# Designing a nanobody against a Streptomyces peptidoglycan-binding protein

The target was a peptidoglycan-binding domain-containing protein from Streptomyces, possibly a single domain of it.

Target sequence: TPTPTPPAADPDGPGTLREGATGPEVTELQERLLRIPDVYRDGSTSGRYDPALTAAVARFQLWYGIRGDETGVYGNDTRLALESRTAPVVD

Starting nanobody: DVQLQESGGGLVQAGGSLRLSCAASGSIADFEITGWWRQAPGKEREFVARIMRDGGTLLADSVKGRFTISIDSAENTLALQMNRLKPEDTAVYYCFALDDRLYWGQGTQVTVSS

Here is the predicted structure of the unmutated complex.
């Protein structure tokens, strides 16, 4: 890939999501992004981290100046920022 | 299929200037957000700057006041003007472009000698 990943003891860390991930954590991410204006266009709650979700996460990061995670990767810094801007996902 | 190509890298003395360019196979101005990341050998990648279609810019604190990001409509390129370069600016610089997808270039080496 053109974007190198830094070396780490746990390269993805607990709770990091990236393109190819599936499951209820991805659905929660999608639901939260749908609450942010104009970030997840034509978004879905499919539970699949597809290229459209990668673009949405990148857009969120770049608009809000989140720099601690790789662009397009939902890591701890991005999660904290998104959760602080959205209510807990209850249904 | 979008392809991004960086140019303008090279070797420069500390205090000098370089101008990086990033060309897209389509129109660079059609992207919502374009920008630059960098990675020094053995270090984590680092955000450098991004520019939005409406002209809004964001630069990393480490380069603020020294680097300027712009879209050159006449050349159809994203540009990064790097002034007062320091040895710690030595890195491979990658451009990126975002619309419905996130695209990356292959990188261009910038080396700043002390």
């Amino acid at each position: 890939t053109p974007t190198p990943t830094p070396p780490a003891a746990d390269p993805d860390g607990p709770g990091t999501l990236r393109e190819g991930a599936t499951g209820p954590e991805v659905t929660e991410l999608q639901e939260r992004l749908l609450r942010i204006p104009d970030v997840y266009r034509d978004g879905s709650t499919s539970g699949r981290y597809d290229p459209a979700l990668t673009a949405a996460v990148a857009r969120f990061q770049l608009w809000y100046g989140i720099r601690g995670d790789e662009t397009g990767v939902y890591g701890n810094d991005t999660r904290l920022a998104l959760e602080s801007r959205t209510a807990p996902v209850v249904d | 299929d979008v392809q991004l190509q960086e140019s303008g890298g090279g070797l420069v003395q500390a205090g000098g200037s370089l101008r990086l360019s990033c060309a897209a196979s389509g129109s660079i101005a059609d992207f919502e957000i374009t920008g630059w990341w960098r990675q020094a050998p053995g270090k984590e990648r680092e955000f450098v700057a991004r520019i939005m279609r409406d002209g809004g810019t964001l630069l990393a604190d480490s380069v603020k006041g020294r680097f300027t990001i712009s879209i050159d409509s006449a050349e159809n390129t994203l540009a990064l003007q790097m002034n007062r370069l320091k040895p710690e600016d030595t890195a491979v610089y990658y451009c990126f472009a975002l619309d419905d997808r996130l695209y990356w270039g292959q990188g261009t080496q910038v080396t700043v000698s002390s």

The site combined a helical surface (target Ala55, Ala58, Arg59, Leu62 and Trp63) with loop residues including Arg41, Arg67 and Thr71. Numbering ran sequentially along each chain, without an antibody scheme. Every structure and binding outcome here was computed rather than measured. Each mutant was made from, and compared with, the best design so far, called the parent sequence.

## 1. p.Leu58Tyr

As far as predicted binding went, p.Leu58Tyr was detrimental. Binder Leu58, in CDR2, had only grazed target Leu62, Gly65 and Arg67, yet the mutant could not be placed reliably. The interface edge may have lacked room for a ring.

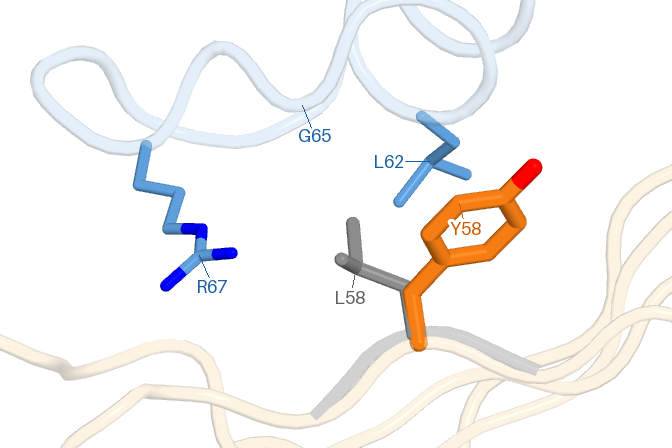
p.Leu58Tyr overlaid on the parent's pose, with the old side chain gray, the new one orange, and target Leu62, Gly65 and Arg67 blue. The close-ups each come from a single predicted structure, whose polar contacts are dashed; a bond that most other predictions lack is treated as absent in the text.

## 2. p.Glu32Asp

With p.Glu32Asp, modelled binding suffered. Binder Glu32, in CDR1, had formed salt bridges with target Arg41 and Arg59, whereas the mutant had no dependable pose. Aspartate kept the charge but was one methylene shorter, suggesting that reach mattered.

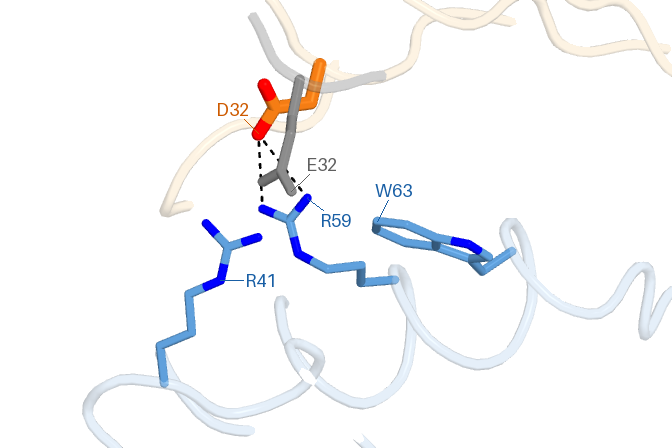
p.Glu32Asp with target Arg41, Arg59 and Trp63.

## 3. p.Arg50Lys

The p.Arg50Lys mutant was predicted to bind less strongly than the parent sequence. Binder Arg50, in CDR2, had rested against target Leu62 and hydrogen-bonded to its backbone. Lysine left the docking uncertain, so positive charge alone was apparently insufficient.

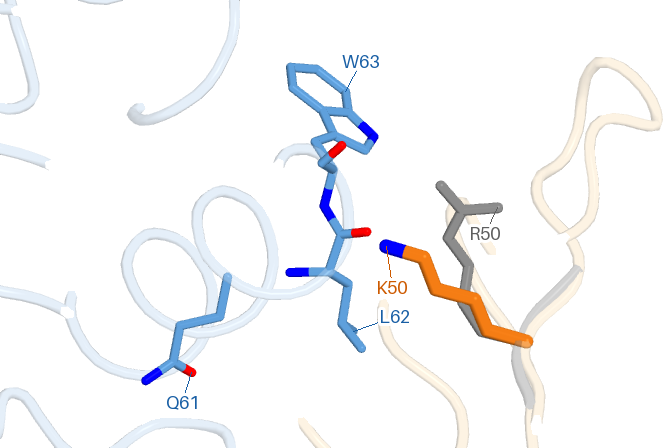
p.Arg50Lys overlaid on the parent's pose, with target Gln61, Leu62 and Trp63.

## 4. p.Asp99Gly

For computed binding, p.Asp99Gly was detrimental. The backbone of binder Asp99, in CDR3, had hydrogen-bonded to target Arg59. Glycine retained those backbone atoms, but no convincing complex emerged, perhaps because its flexibility loosened the loop.

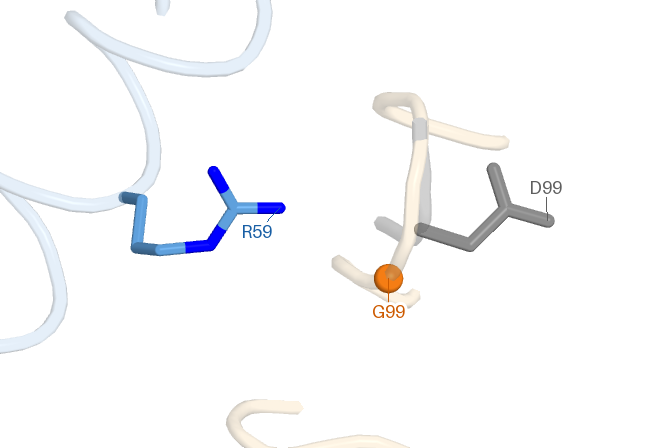
p.Asp99Gly beside target Arg59.

## 5. p.Arg50Tyr/p.Met52Gln

With p.Arg50Tyr/p.Met52Gln, predicted binding improved greatly. In the binder's CDR2, Tyr50 preserved both the packing against target Leu62 and the hydrogen bond to its backbone. Gln52 only brushed target Trp63, where methionine had packed, while binder Leu102 gained contact with target Thr54.

An aromatic ring may have suited the nonpolar leucine better than a charged group did, but neither replacement was tested alone. Both entered the parent sequence.

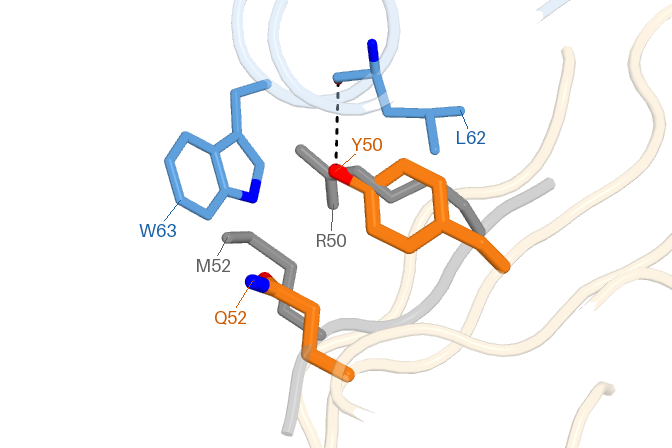
p.Arg50Tyr/p.Met52Gln with target Leu62 and Trp63.

## 6. p.Leu102Tyr

The p.Leu102Tyr mutant was expected to bind far less strongly than the parent sequence. Binder Leu102, in CDR3, had nestled against target Thr54 and Thr71. Tyrosine gave no reliable arrangement, possibly because its rigid ring was too large for that space.

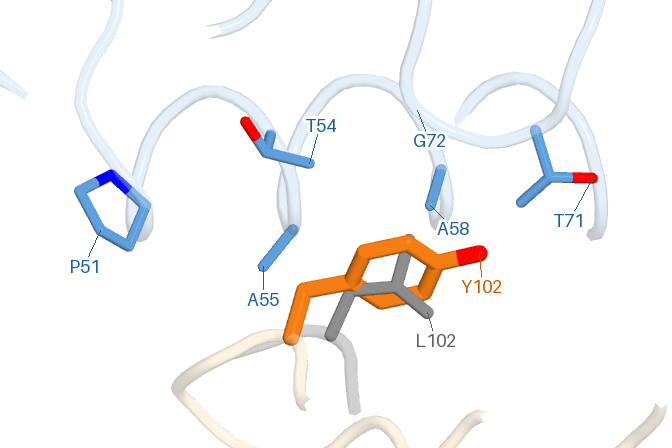
p.Leu102Tyr among target residues including Thr54, Ala58 and Thr71.

## 7. p.Leu98Pro

As far as modelled binding went, p.Leu98Pro was highly detrimental. Binder Leu98, in CDR3, had covered target Ala55, Ala58 and Arg59, and the mutant's placement was unresolved. Proline probably sacrificed nonpolar reach and may also have distorted the loop.

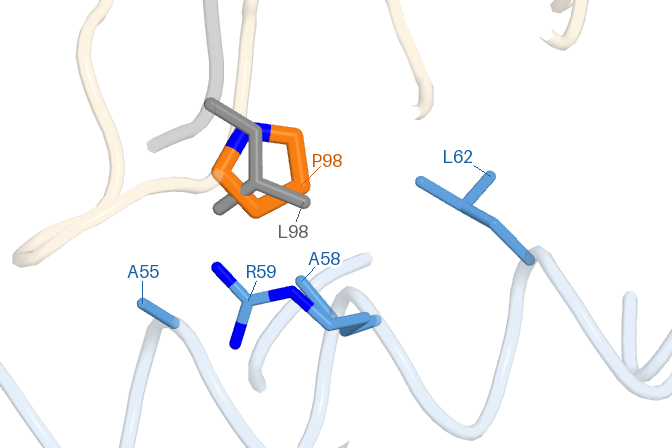
p.Leu98Pro facing target Ala55, Ala58, Arg59 and Leu62.

## 8. p.Asp99Gln/p.Leu102Thr

With p.Asp99Gln/p.Leu102Thr, computed binding suffered badly. The binder's CDR3 had engaged target Arg59 through the Asp99 backbone, and target Thr54 and Thr71 through Leu102. No trustworthy pose remained. Smaller, more polar threonine may have packed poorly, although the two effects could not be separated.

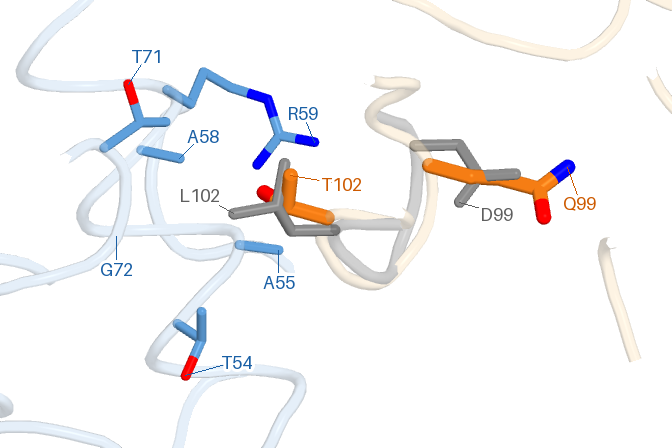
p.Asp99Gln/p.Leu102Thr overlaid on the parent's pose, with target residues including Thr54, Arg59 and Thr71.

## 9. p.Arg101Gln

In the prediction, p.Arg101Gln seemed to bind far less strongly than the parent sequence. Binder Arg101, in CDR3, had leaned on target Pro51, whereas glutamine merely skimmed target Ala55. Arginine's long side chain may have supplied packing that glutamine could not.

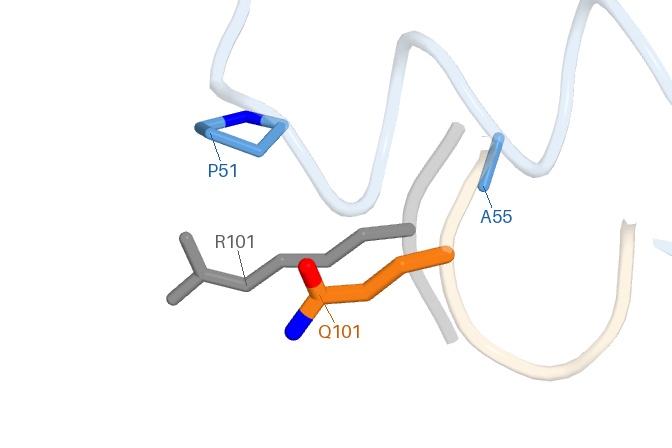
p.Arg101Gln near target Pro51 and Ala55.

## 10. p.Glu32Leu

For predicted binding, p.Glu32Leu was strongly detrimental. It removed the binder carboxylate that had paired with target Arg41 and Arg59, and the complex became poorly defined. A hydrocarbon presumably made a poor partner for two positive charges.

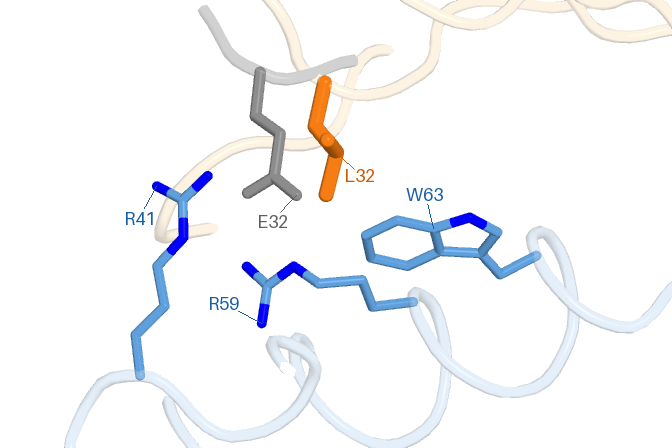
p.Glu32Leu with target Arg41, Arg59 and Trp63.

## 11. p.Asp100Glu

With p.Asp100Glu, modelled binding suffered. Binder Asp100, in CDR3, had lightly touched target Pro51, Ala52, Ala55 and Arg59, while the longer glutamate grazed only the alanines. Such faint contacts did not clearly explain the loss.

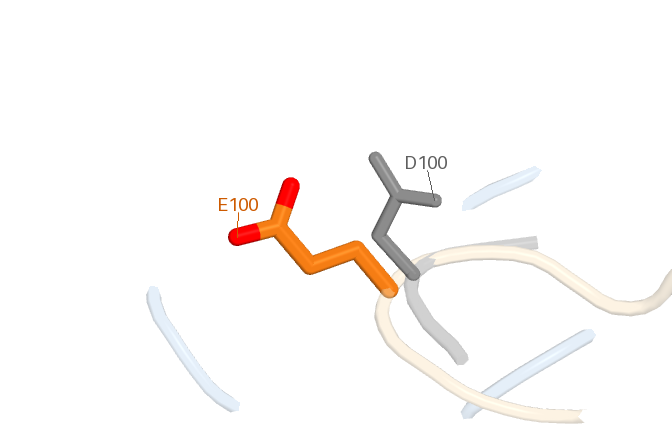
p.Asp100Glu, with no target residue near enough to draw.

## 12. p.Glu32Gly/p.Leu102Ile

The p.Glu32Gly/p.Leu102Ile mutant was predicted to bind much less strongly than the parent sequence. Glycine could not bridge to target Arg41 and Arg59, and isoleucine reshaped the side chain that had met target Thr54 and Thr71. No credible docking resulted. Losing the acid was a plausible cause, but isoleucine's share remained unknown.

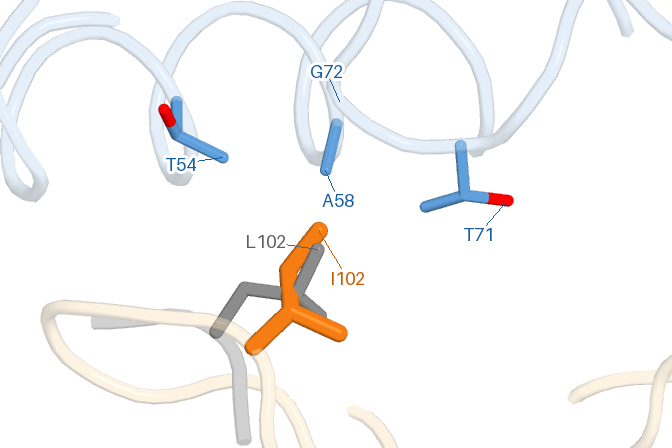
p.Leu102Ile with target Thr54, Ala58, Thr71 and Gly72.

## 13. p.Phe96Ala

As far as computed binding went, p.Phe96Ala was beneficial. Binder Phe96, in CDR3, had pressed against target Leu62, whereas alanine made no lasting contact. Binder framework residue Trp37 now packed against that leucine, and binder Tyr50 lost its hydrogen bond to the leucine's backbone.

Removing the bulky ring may have let neighbouring side chains settle more favorably. The replacement joined the parent sequence.

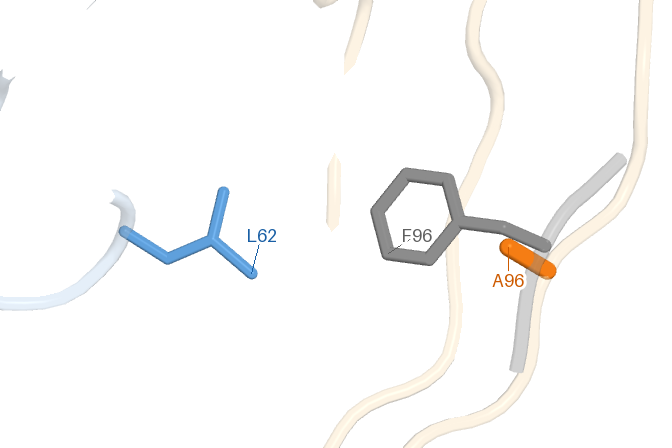
p.Phe96Ala beside target Leu62.

## 14. p.Gln52Asp/p.Asp100Thr

With p.Gln52Asp/p.Asp100Thr, predicted binding suffered. Binder position 52 lost its light touch on target Trp63, while Thr100 kept aspartate's glancing contacts. Binder Leu102 also stopped packing against target Thr54. The interface may have shifted, but neither replacement could be singled out.

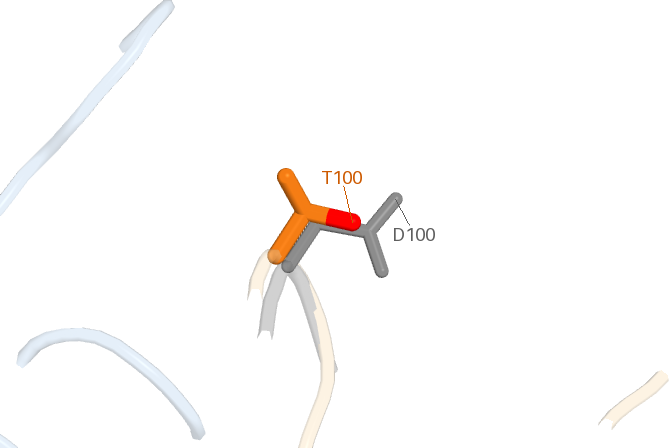
p.Asp100Thr, with no target residue close enough to show.

## 15. p.Leu98Val/p.Leu102Ile

The p.Leu98Val/p.Leu102Ile mutant was expected to bind far less strongly than the parent sequence. Binder Leu98 had met target Ala55, Ala58 and Arg59, and binder Leu102 had met target Thr54 and Thr71. Both positions stayed nonpolar, yet the pose became uncertain, suggesting that length or shape mattered at one or both.

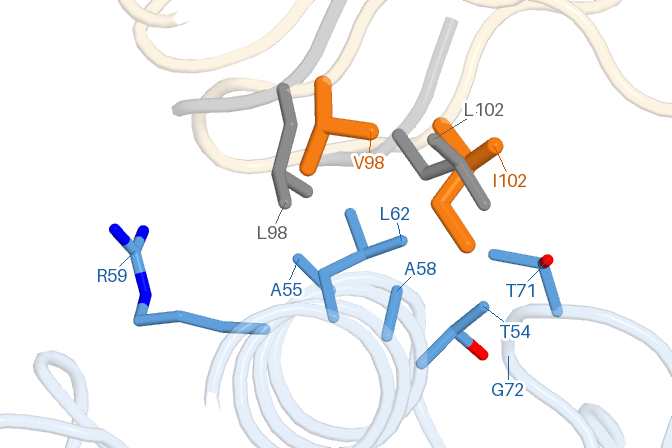
p.Leu98Val/p.Leu102Ile with target residues including Thr54, Ala55, Ala58 and Thr71.

## 16. p.Leu98Ile

For modelled binding, p.Leu98Ile was beneficial. Isoleucine kept the packing against target Ala55 and Ala58 but gave up that against Arg59. Elsewhere, binder Gln52 gained a hydrogen bond to target Trp63.

With leucine's size but branching nearer the backbone, isoleucine may have fitted the alanine patch better. It was carried into the parent sequence.

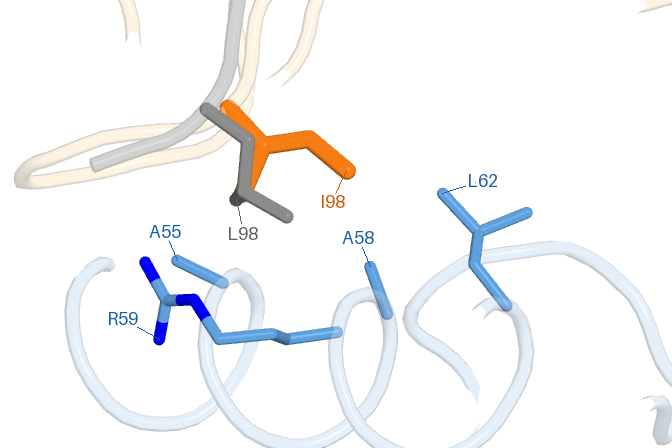
p.Leu98Ile facing target Ala55, Ala58, Arg59 and Leu62.

## 17. p.Tyr50Phe

With p.Tyr50Phe, computed binding suffered severely. Both rings lay against target Leu62, and binder Tyr50 had already lost its hydrogen bond there. The hydroxyl appeared important, although the contacts did not reveal why.

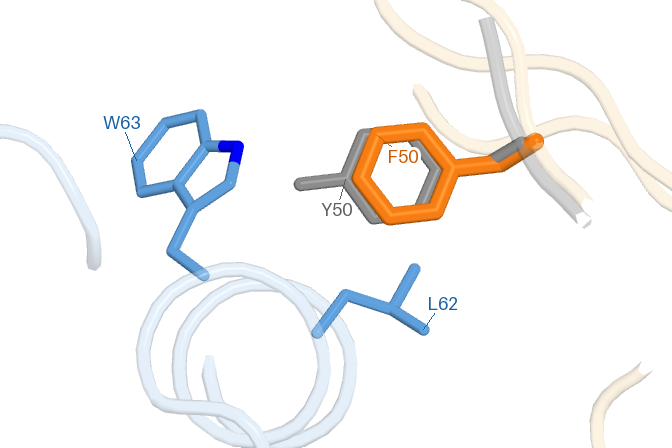
p.Tyr50Phe with target Leu62 and Trp63.

## 18. p.Asp30Ser/p.Leu58Val

The p.Asp30Ser/p.Leu58Val mutant was predicted to bind about as strongly as the parent sequence. Binder position 30, in CDR1, had no persistent target contact before or after. Binder Val58 still brushed target Arg67 but no longer Leu62. Smaller side chains seemed tolerable at these peripheral positions, and neither replacement was kept.

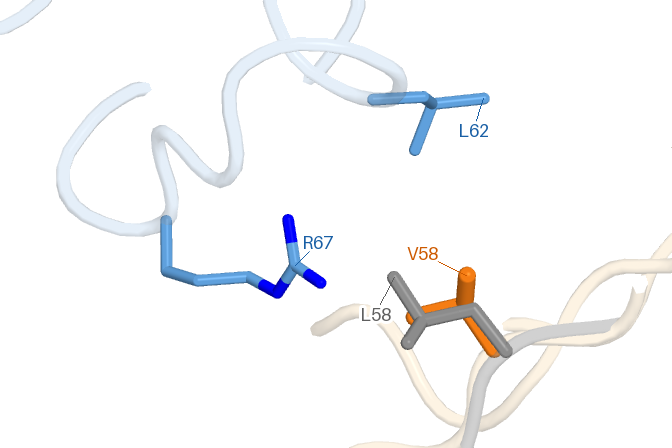
p.Leu58Val near target Leu62 and Arg67.

## The resulting design

The best design was mutant 16, carrying p.Arg50Tyr/p.Met52Gln/p.Phe96Ala/p.Leu98Ile. Its predicted binding was far better than the starting nanobody's, and its interface was modelled with moderate confidence.

Final sequence: DVQLQESGGGLVQAGGSLRLSCAASGSIADFEITGWWRQAPGKEREFVAYIQRDGGTLLADSVKGRFTISIDSAENTLALQMNRLKPEDTAVYYCAAIDDRLYWGQGTQVTVSS

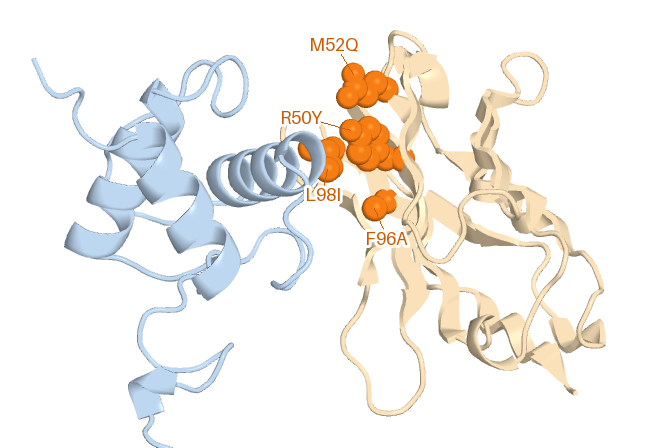
The whole final complex, with the target pale blue, the binder pale orange and side chains differing from the start as orange spheres.

## What this target wanted from a binder

The predictions favored glutamate at binder position 32, where its charge and length allowed salt bridges to target Arg41 and Arg59. Around target Leu62 and Trp63, they favored nonpolar packing from binder Ile33, Trp37 and Phe47, a hydroxyl-bearing ring at 50, and a small residue at 96. Binder Gln52 supplied a hydrogen bond, though its contribution was never isolated.

In the binder's CDR3, the preferred arrangement placed Ile98 over target Ala55 and Ala58, the Asp99 backbone at target Arg59, Arg101 against target Pro51, and Leu102 against target Thr54 and Thr71. Binder Trp37 and Trp104 also met target Thr71.

The predictions argued against shortening or removing the acid at binder position 32, lysine or phenylalanine at 50, tyrosine at 58 or 102, proline at 98, glycine at 99, glutamate at 100 and glutamine at 101. Even among chemically similar residues, they favored particular lengths and shapes.